Interviewer: The target is an Aspergillus protein of the alpha/beta hydrolase family: MPSHAGLFTAFTGCVLAIDNDNRLTLHPKDHQPGLRDKLRANGEFWLCRDDGLIGKFGIPDKVVFLYDNQEYNIWIETRGFSDGALEYGLIPIIPGGDYSNSFLAVNDQTGRLEIVKQWRQEAKFRCVE

The starting binder is a nanobody, numbered sequentially along its chain: EVQLVESGGGLVQPGGSLRLSCAASGFTFSSAYLSWVRQAPGKGLEWIGEIDSGGSTLYNPSLKSLVTISRDNSKNTLYLQMNSLRAEDTATYYCTARRSRRTGGEPPRLYWGQGTTVTVSS

The predicted pose of the binder on its target:
Amino acid sequence: MPSHAGLFTAFTGCVLAIDNDNRLTLHPKDHQPGLRDKLRANGEFWLCRDDGLIGKFGIPDKVVFLYDNQEYNIWIETRGFSDGALEYGLIPIIPGGDYSNSFLAVNDQTGRLEIVKQWRQEAKFRCVE
Amino acid sequence: EVQLVESGGGLVQPGGSLRLSCAASGFTFSSAYLSWVRQAPGKGLEWIGEIDSGGSTLYNPSLKSLVTISRDNSKNTLYLQMNSLRAEDTATYYCTARRSRRTGGEPPRLYWGQGTTVTVSS
Repeated sequence: MPSHAGLFTAFTGCVLAIDNDNRLTLHPKDHQPGLRDKLRANGEFWLCRDDGLIGKFGIPDKVVFLYDNQEYNIWIETRGFSDGALEYGLIPIIPGGDYSNSFLAVNDQTGRLEIVKQWRQEAKFRCVE
Repeated sequence: EVQLVESGGGLVQPGGSLRLSCAASGFTFSSAYLSWVRQAPGKGLEWIGEIDSGGSTLYNPSLKSLVTISRDNSKNTLYLQMNSLRAEDTATYYCTARRSRRTGGEPPRLYWGQGTTVTVSS
């Protein structure tokens, strides 16, 4: 997969961003001043920040997802196309751990990210330039 | 191991035509869903179109009049024909494959070629 960056949006239109600790957050599609929402899918399948500082260290800063007191990095996998848009699966991996059969998804009751074990509509993300 | 290898890129004049090829191996080509995607320099990914296992095609509406996708299952090869090329068609072109769904499994992931570069310039 080629390296590219943009806004990563859930099927619901919510936008992925990061906080000051490089932790993954989910926001409504309404604009928010200062929102850090430009992310990169690098050619090694890790979701990273794309704020212009990554190249200075030679190692991209992977985003961190904090869930149930466990930190994860996010592996990106392309899964198909919907209405001409590439569909991304976001796979939480414990740092140093193995690939798992789990996905980030938007919980449609709480509006928050969760980890699910089945590929489904709420786990689909898109990248908009 | 799944492999997709694009070829046929190069320099072409505005108004020209070009056919790209994607040679596939490591999976059952005839049952796969195949697509073309491009990336212009400094831009995001743009979906061009797809062709299903039965040969039915679907195109990006903005490109539909300029491109034709075809497949030759006897050669395990996907094709992209491009006509009336413009400077804005300068990009790296990638083929992708999605294998048929396996029984009781997750949806298959996409596989990507390395890309072939097309430059439209006089």

Where do they meet?

Designer: All structures and binding outcomes here are computed predictions, not measurements. The site centers on the target's Glu77 to Phe81 strand and its N-terminus. The binder's CDR3 loop lies along that strand, while framework residues cover target Phe81 and Pro2.

Interviewer: What does Pro107→Ala do in CDR3?

Designer: It is predicted to impair binding severely. Pro107 rests against target Trp119, and its backbone hydrogen-bonds to target Arg79. The mutant has no reliable placement, so the ring may supply both packing and loop rigidity.

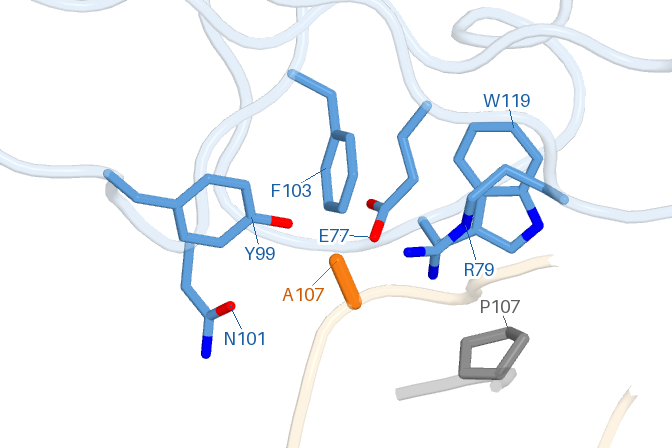
Pro107→Ala overlaid on the earlier pose near target Arg79 and Trp119, with the old side chain gray, the new orange and target residues blue. Here and below, any dashes link polar atoms that lie close in one sampled model; the description keeps to bonds found in a majority of the models.

Interviewer: And Arg98→Trp, Glu106→Ser and Leu110→Met, all in CDR3?

Designer: This mutant is predicted to bind worse. Originally, Arg98 grazes target Arg79, Glu106 meets target Phe103, and Leu110 lies across target Thr78 through Phe81, with a backbone hydrogen bond to Thr78. The new contacts are uncertain, and no single mutation can be blamed.

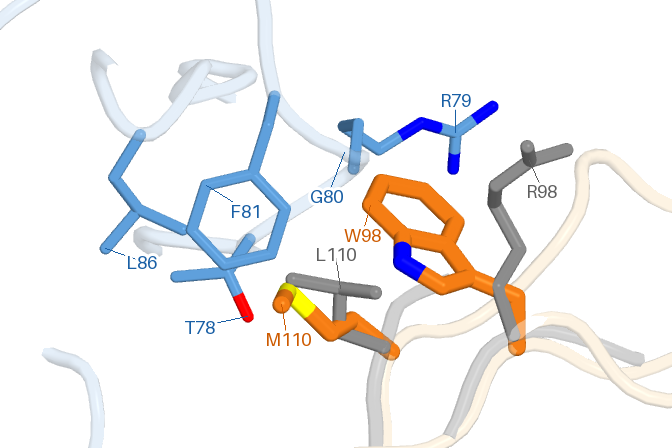
Leu110→Met and Arg98→Trp overlaid on the earlier pose beside target Thr78 through Phe81.

Interviewer: What about Ser35→Thr in CDR1?

Designer: It is predicted to destabilize the complex greatly. Ser35 sits against target Phe81, and threonine yields no dependable pose. Its extra methyl group may crowd the aromatic ring.

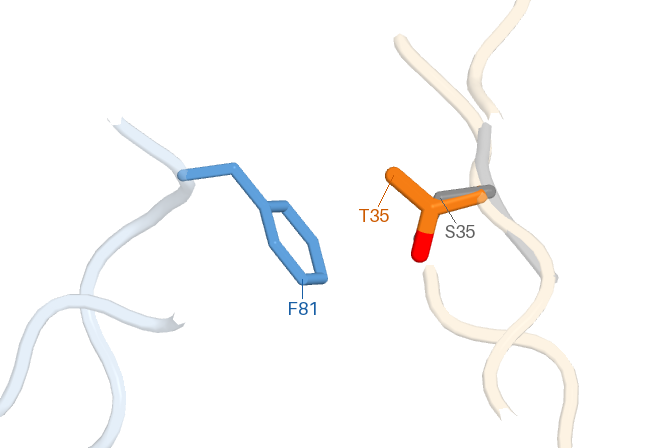
Ser35→Thr overlaid on the earlier pose beside target Phe81.

Interviewer: How do Thr96→Trp, Glu106→Phe and Leu110→Thr fare in CDR3?

Designer: Together they are predicted to be strongly deleterious. Thr96 only brushes target Phe81, so tryptophan might not fit, while threonine could lose Leu110's packing along the strand. Without a clear pose, neither effect can be separated from the change beside target Phe103.

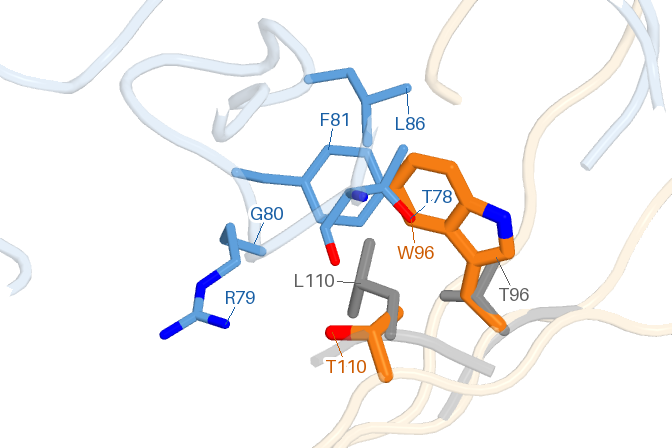
Leu110→Thr and Thr96→Trp overlaid on the earlier pose near target Thr78 and Phe81.

Interviewer: And Leu110→Glu alone?

Designer: That mutant is predicted to bind far worse, and its position is unresolved. Leucine covers the target strand with a nonpolar side chain. A carboxylate there would probably shed water without finding a compensating partner.

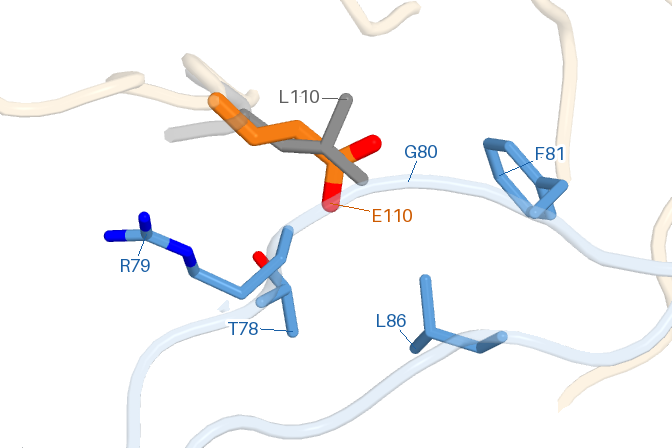
Leu110→Glu overlaid on the earlier pose beside target Thr78 through Phe81.

Interviewer: What happens with Arg109→Lys in CDR3?

Designer: It is predicted to impair binding. Arg109 leans on target Glu77 and forms a salt bridge with it, whereas lysine's contacts cannot be assigned. The charge is retained, which suggests that arginine's reach or flat guanidinium group helps here.

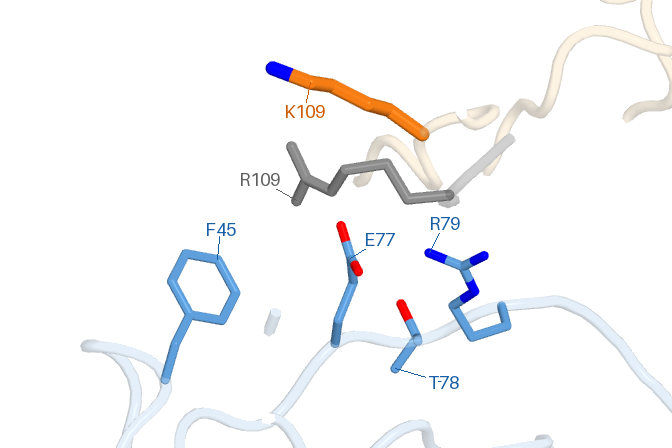
Arg109→Lys overlaid on the earlier pose near target Glu77.

Interviewer: What about Arg98→Gln, Pro108→Leu and Leu110→Arg?

Designer: The combination is predicted to destabilize the complex badly, leaving no trustworthy arrangement. CDR3's Arg98 and Pro108 only skim target Arg79. Putting a charge at the closely packed Leu110 is a plausible cause, though it is not isolated.

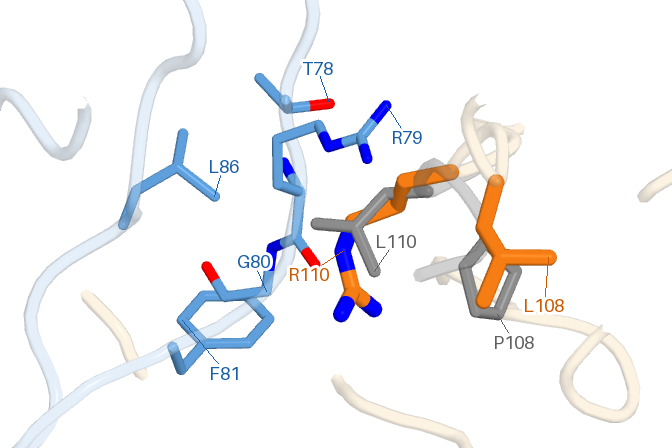
Leu110→Arg and Pro108→Leu overlaid on the earlier pose near target Arg79 and Phe81.

Interviewer: And Ser35→Leu?

Designer: It is predicted to be deleterious, so the starting design remains the current lead. Serine's contact with target Phe81 has no reliable counterpart in the mutant. Space may be limited, but the larger leucine costs less than threonine, so shape probably matters too.

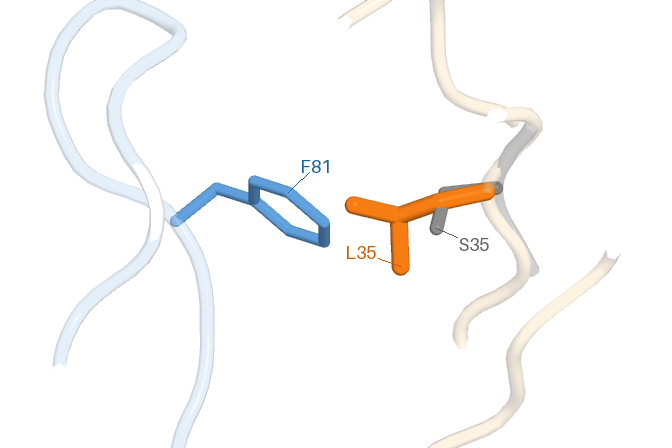
Ser35→Leu overlaid on the earlier pose beside target Phe81.

Interviewer: What comes of Tyr33→Thr in CDR1, with Arg99→Ile and Gly105→Asp in CDR3?

Designer: This mutant is predicted to bind better and becomes the current lead. None of these positions touches the target consistently, before or after, and binder Trp112 loses its packing against target Thr78. The contacts do not explain the gain, and the credit belongs to the set.

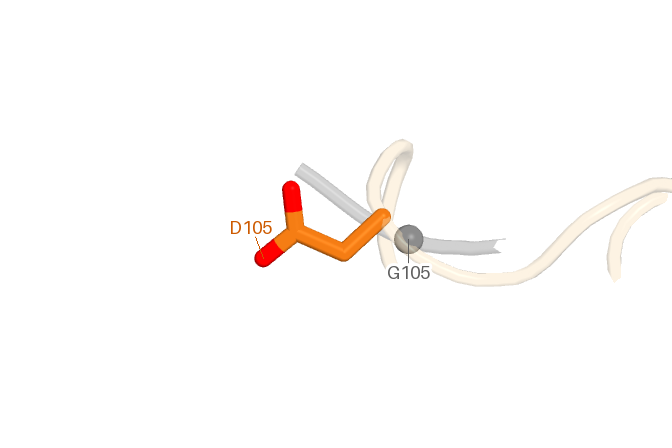
Gly105→Asp, with no target residue near enough to draw.

Interviewer: And Leu58→Lys in CDR2?

Designer: It is predicted to improve binding, and joins those three mutations in the current lead. Neither side chain has a lasting target contact. Lysine generally suits exposed surfaces better than leucine, but the interface offers no explanation.

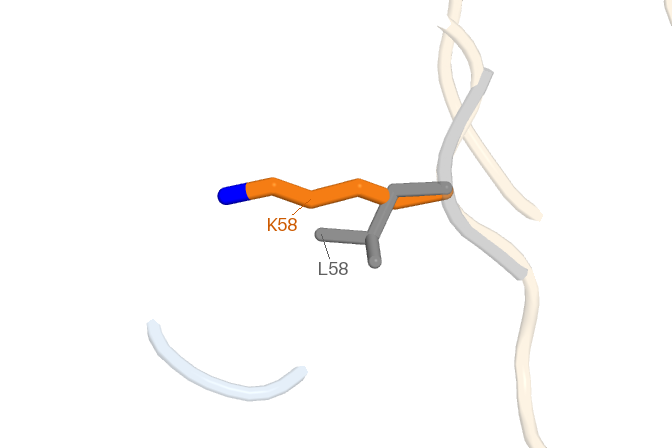
Leu58→Lys, with no target residue within drawing range.

Interviewer: What does Ser100→Asp do in CDR3?

Designer: It is predicted to be neutral and is not kept. Neither serine nor aspartate engages the target steadily, which is consistent with the added charge mattering little.

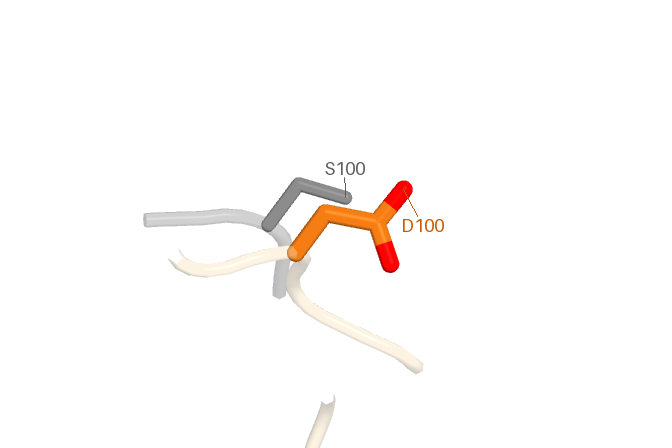
Ser100→Asp, with no target residue close enough to show.

Interviewer: How about Thr33→Asp, Asp105→Gly and Arg109→Met?

Designer: The mutant is predicted to bind about equally well, so the current lead stands. Positions 33 and 105 still lack steady contacts. In the current lead, Arg109 forms salt bridges with target Glu44 and Glu77, whereas methionine merely brushes the strand. However, binder Arg101 now pairs with target Glu77 and hydrogen-bonds to target Tyr99. That may compensate, despite bringing it near the like charge of target Arg79.

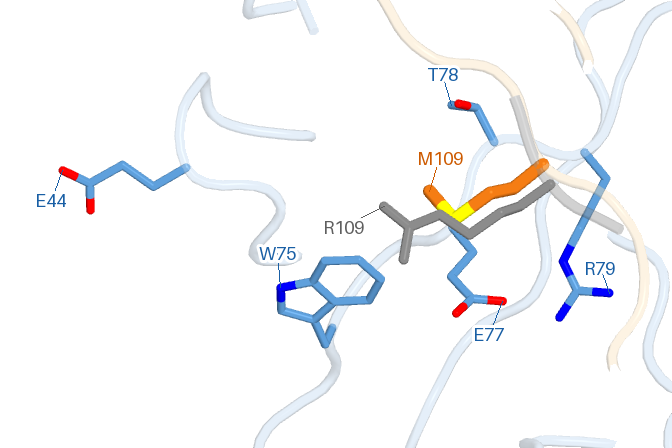
Arg109→Met near target Glu44, Glu77 and Arg79.

Interviewer: And Arg98→Glu, Pro108→Glu and Leu110→Asp?

Designer: They are predicted to impair binding heavily, with no credible pose. In the current lead, Arg98 hydrogen-bonds to the backbone of target Arg79, Pro108 grazes that residue, and Leu110 covers the strand. Acidic replacements could disrupt these contacts and repel target Glu77.

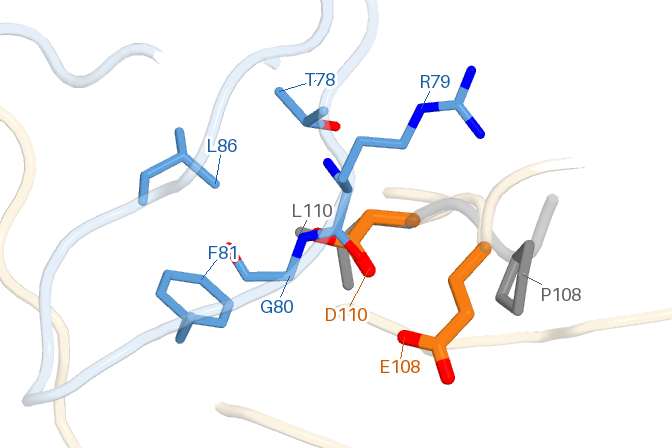
Leu110→Asp and Pro108→Glu overlaid on the earlier pose beside target Thr78 through Phe81.

Interviewer: What happens with Arg98→Glu, Arg109→Glu and Leu110→Thr?

Designer: This set is predicted to be highly deleterious. Position 98 trades its hydrogen bond for a like-charge encounter with target Glu77, position 109 loses its salt bridges, and Thr110 hardly reaches the target. The binder shifts, and its Ser35, Gln39 and Trp47 lose their packing against target Phe81, Pro2 and Gly84, respectively. Repulsion and lost packing may both contribute.

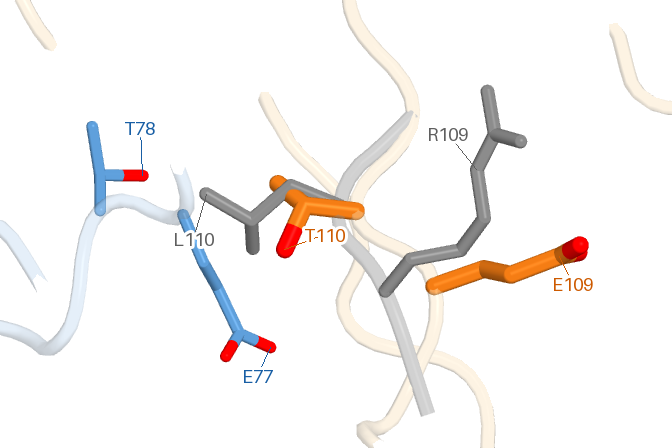
Leu110→Thr and Arg109→Glu near target Glu77 and Thr78, with the old binder overlaid on the new pose.

Interviewer: And Leu110→Phe?

Designer: It is predicted to destabilize the complex sharply. Phenylalanine settles against target Glu77 and Thr78, without leucine's backbone hydrogen bond or its reach to Phe81. In the shifted pose, binder Leu45 and Trp47 gain target Leu86, and binder Pro107 gains target Tyr99. Meanwhile, binder Ser35 and Val37 leave target Phe81, and binder Gln39 leaves target Pro2. Being hydrophobic is apparently not enough without the matching shape.

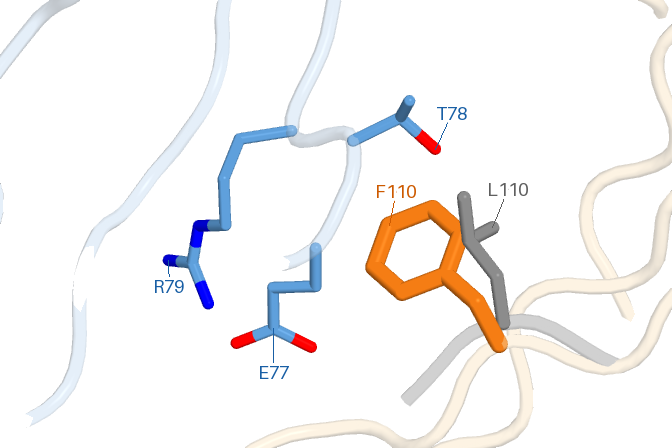
Leu110→Phe near target Glu77 through Arg79, with the old binder overlaid on the new pose.

Interviewer: Which design comes out best overall?

Designer: The one carrying Tyr33→Thr, Leu58→Lys, Arg99→Ile and Gly105→Asp. It is predicted to bind far better than the start, with moderate confidence in its interface.

Its sequence is: EVQLVESGGGLVQPGGSLRLSCAASGFTFSSATLSWVRQAPGKGLEWIGEIDSGGSTKYNPSLKSLVTISRDNSKNTLYLQMNSLRAEDTATYYCTARISRRTGDEPPRLYWGQGTTVTVSS

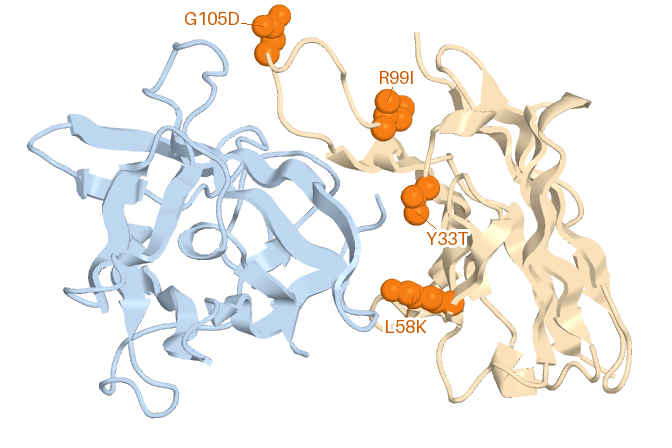
The final complex, with the target pale blue, the binder pale orange and side chains that differ from the start as orange spheres.

Interviewer: So what does this target want from a binder?

Designer: The predictions favor a CDR3 fitted to the target strand. That means leucine at binder position 110, proline at 107 against target Trp119, and an arginine for target Glu77, supplied at 109 or perhaps 101. Around target Phe81, they favor the binder's small Ser35, alongside the nonpolar Val37 and Trp47. Binder Gln39, Leu45, Tyr94 and Trp112 hold the target's N-terminus, although no mutant tests these framework residues.

They disfavor enlarging position 35, putting a charge or phenylalanine at 110, and clustering acidic residues along the strand. The predicted gains come from positions without steady target contacts, with the central interface residues left in place.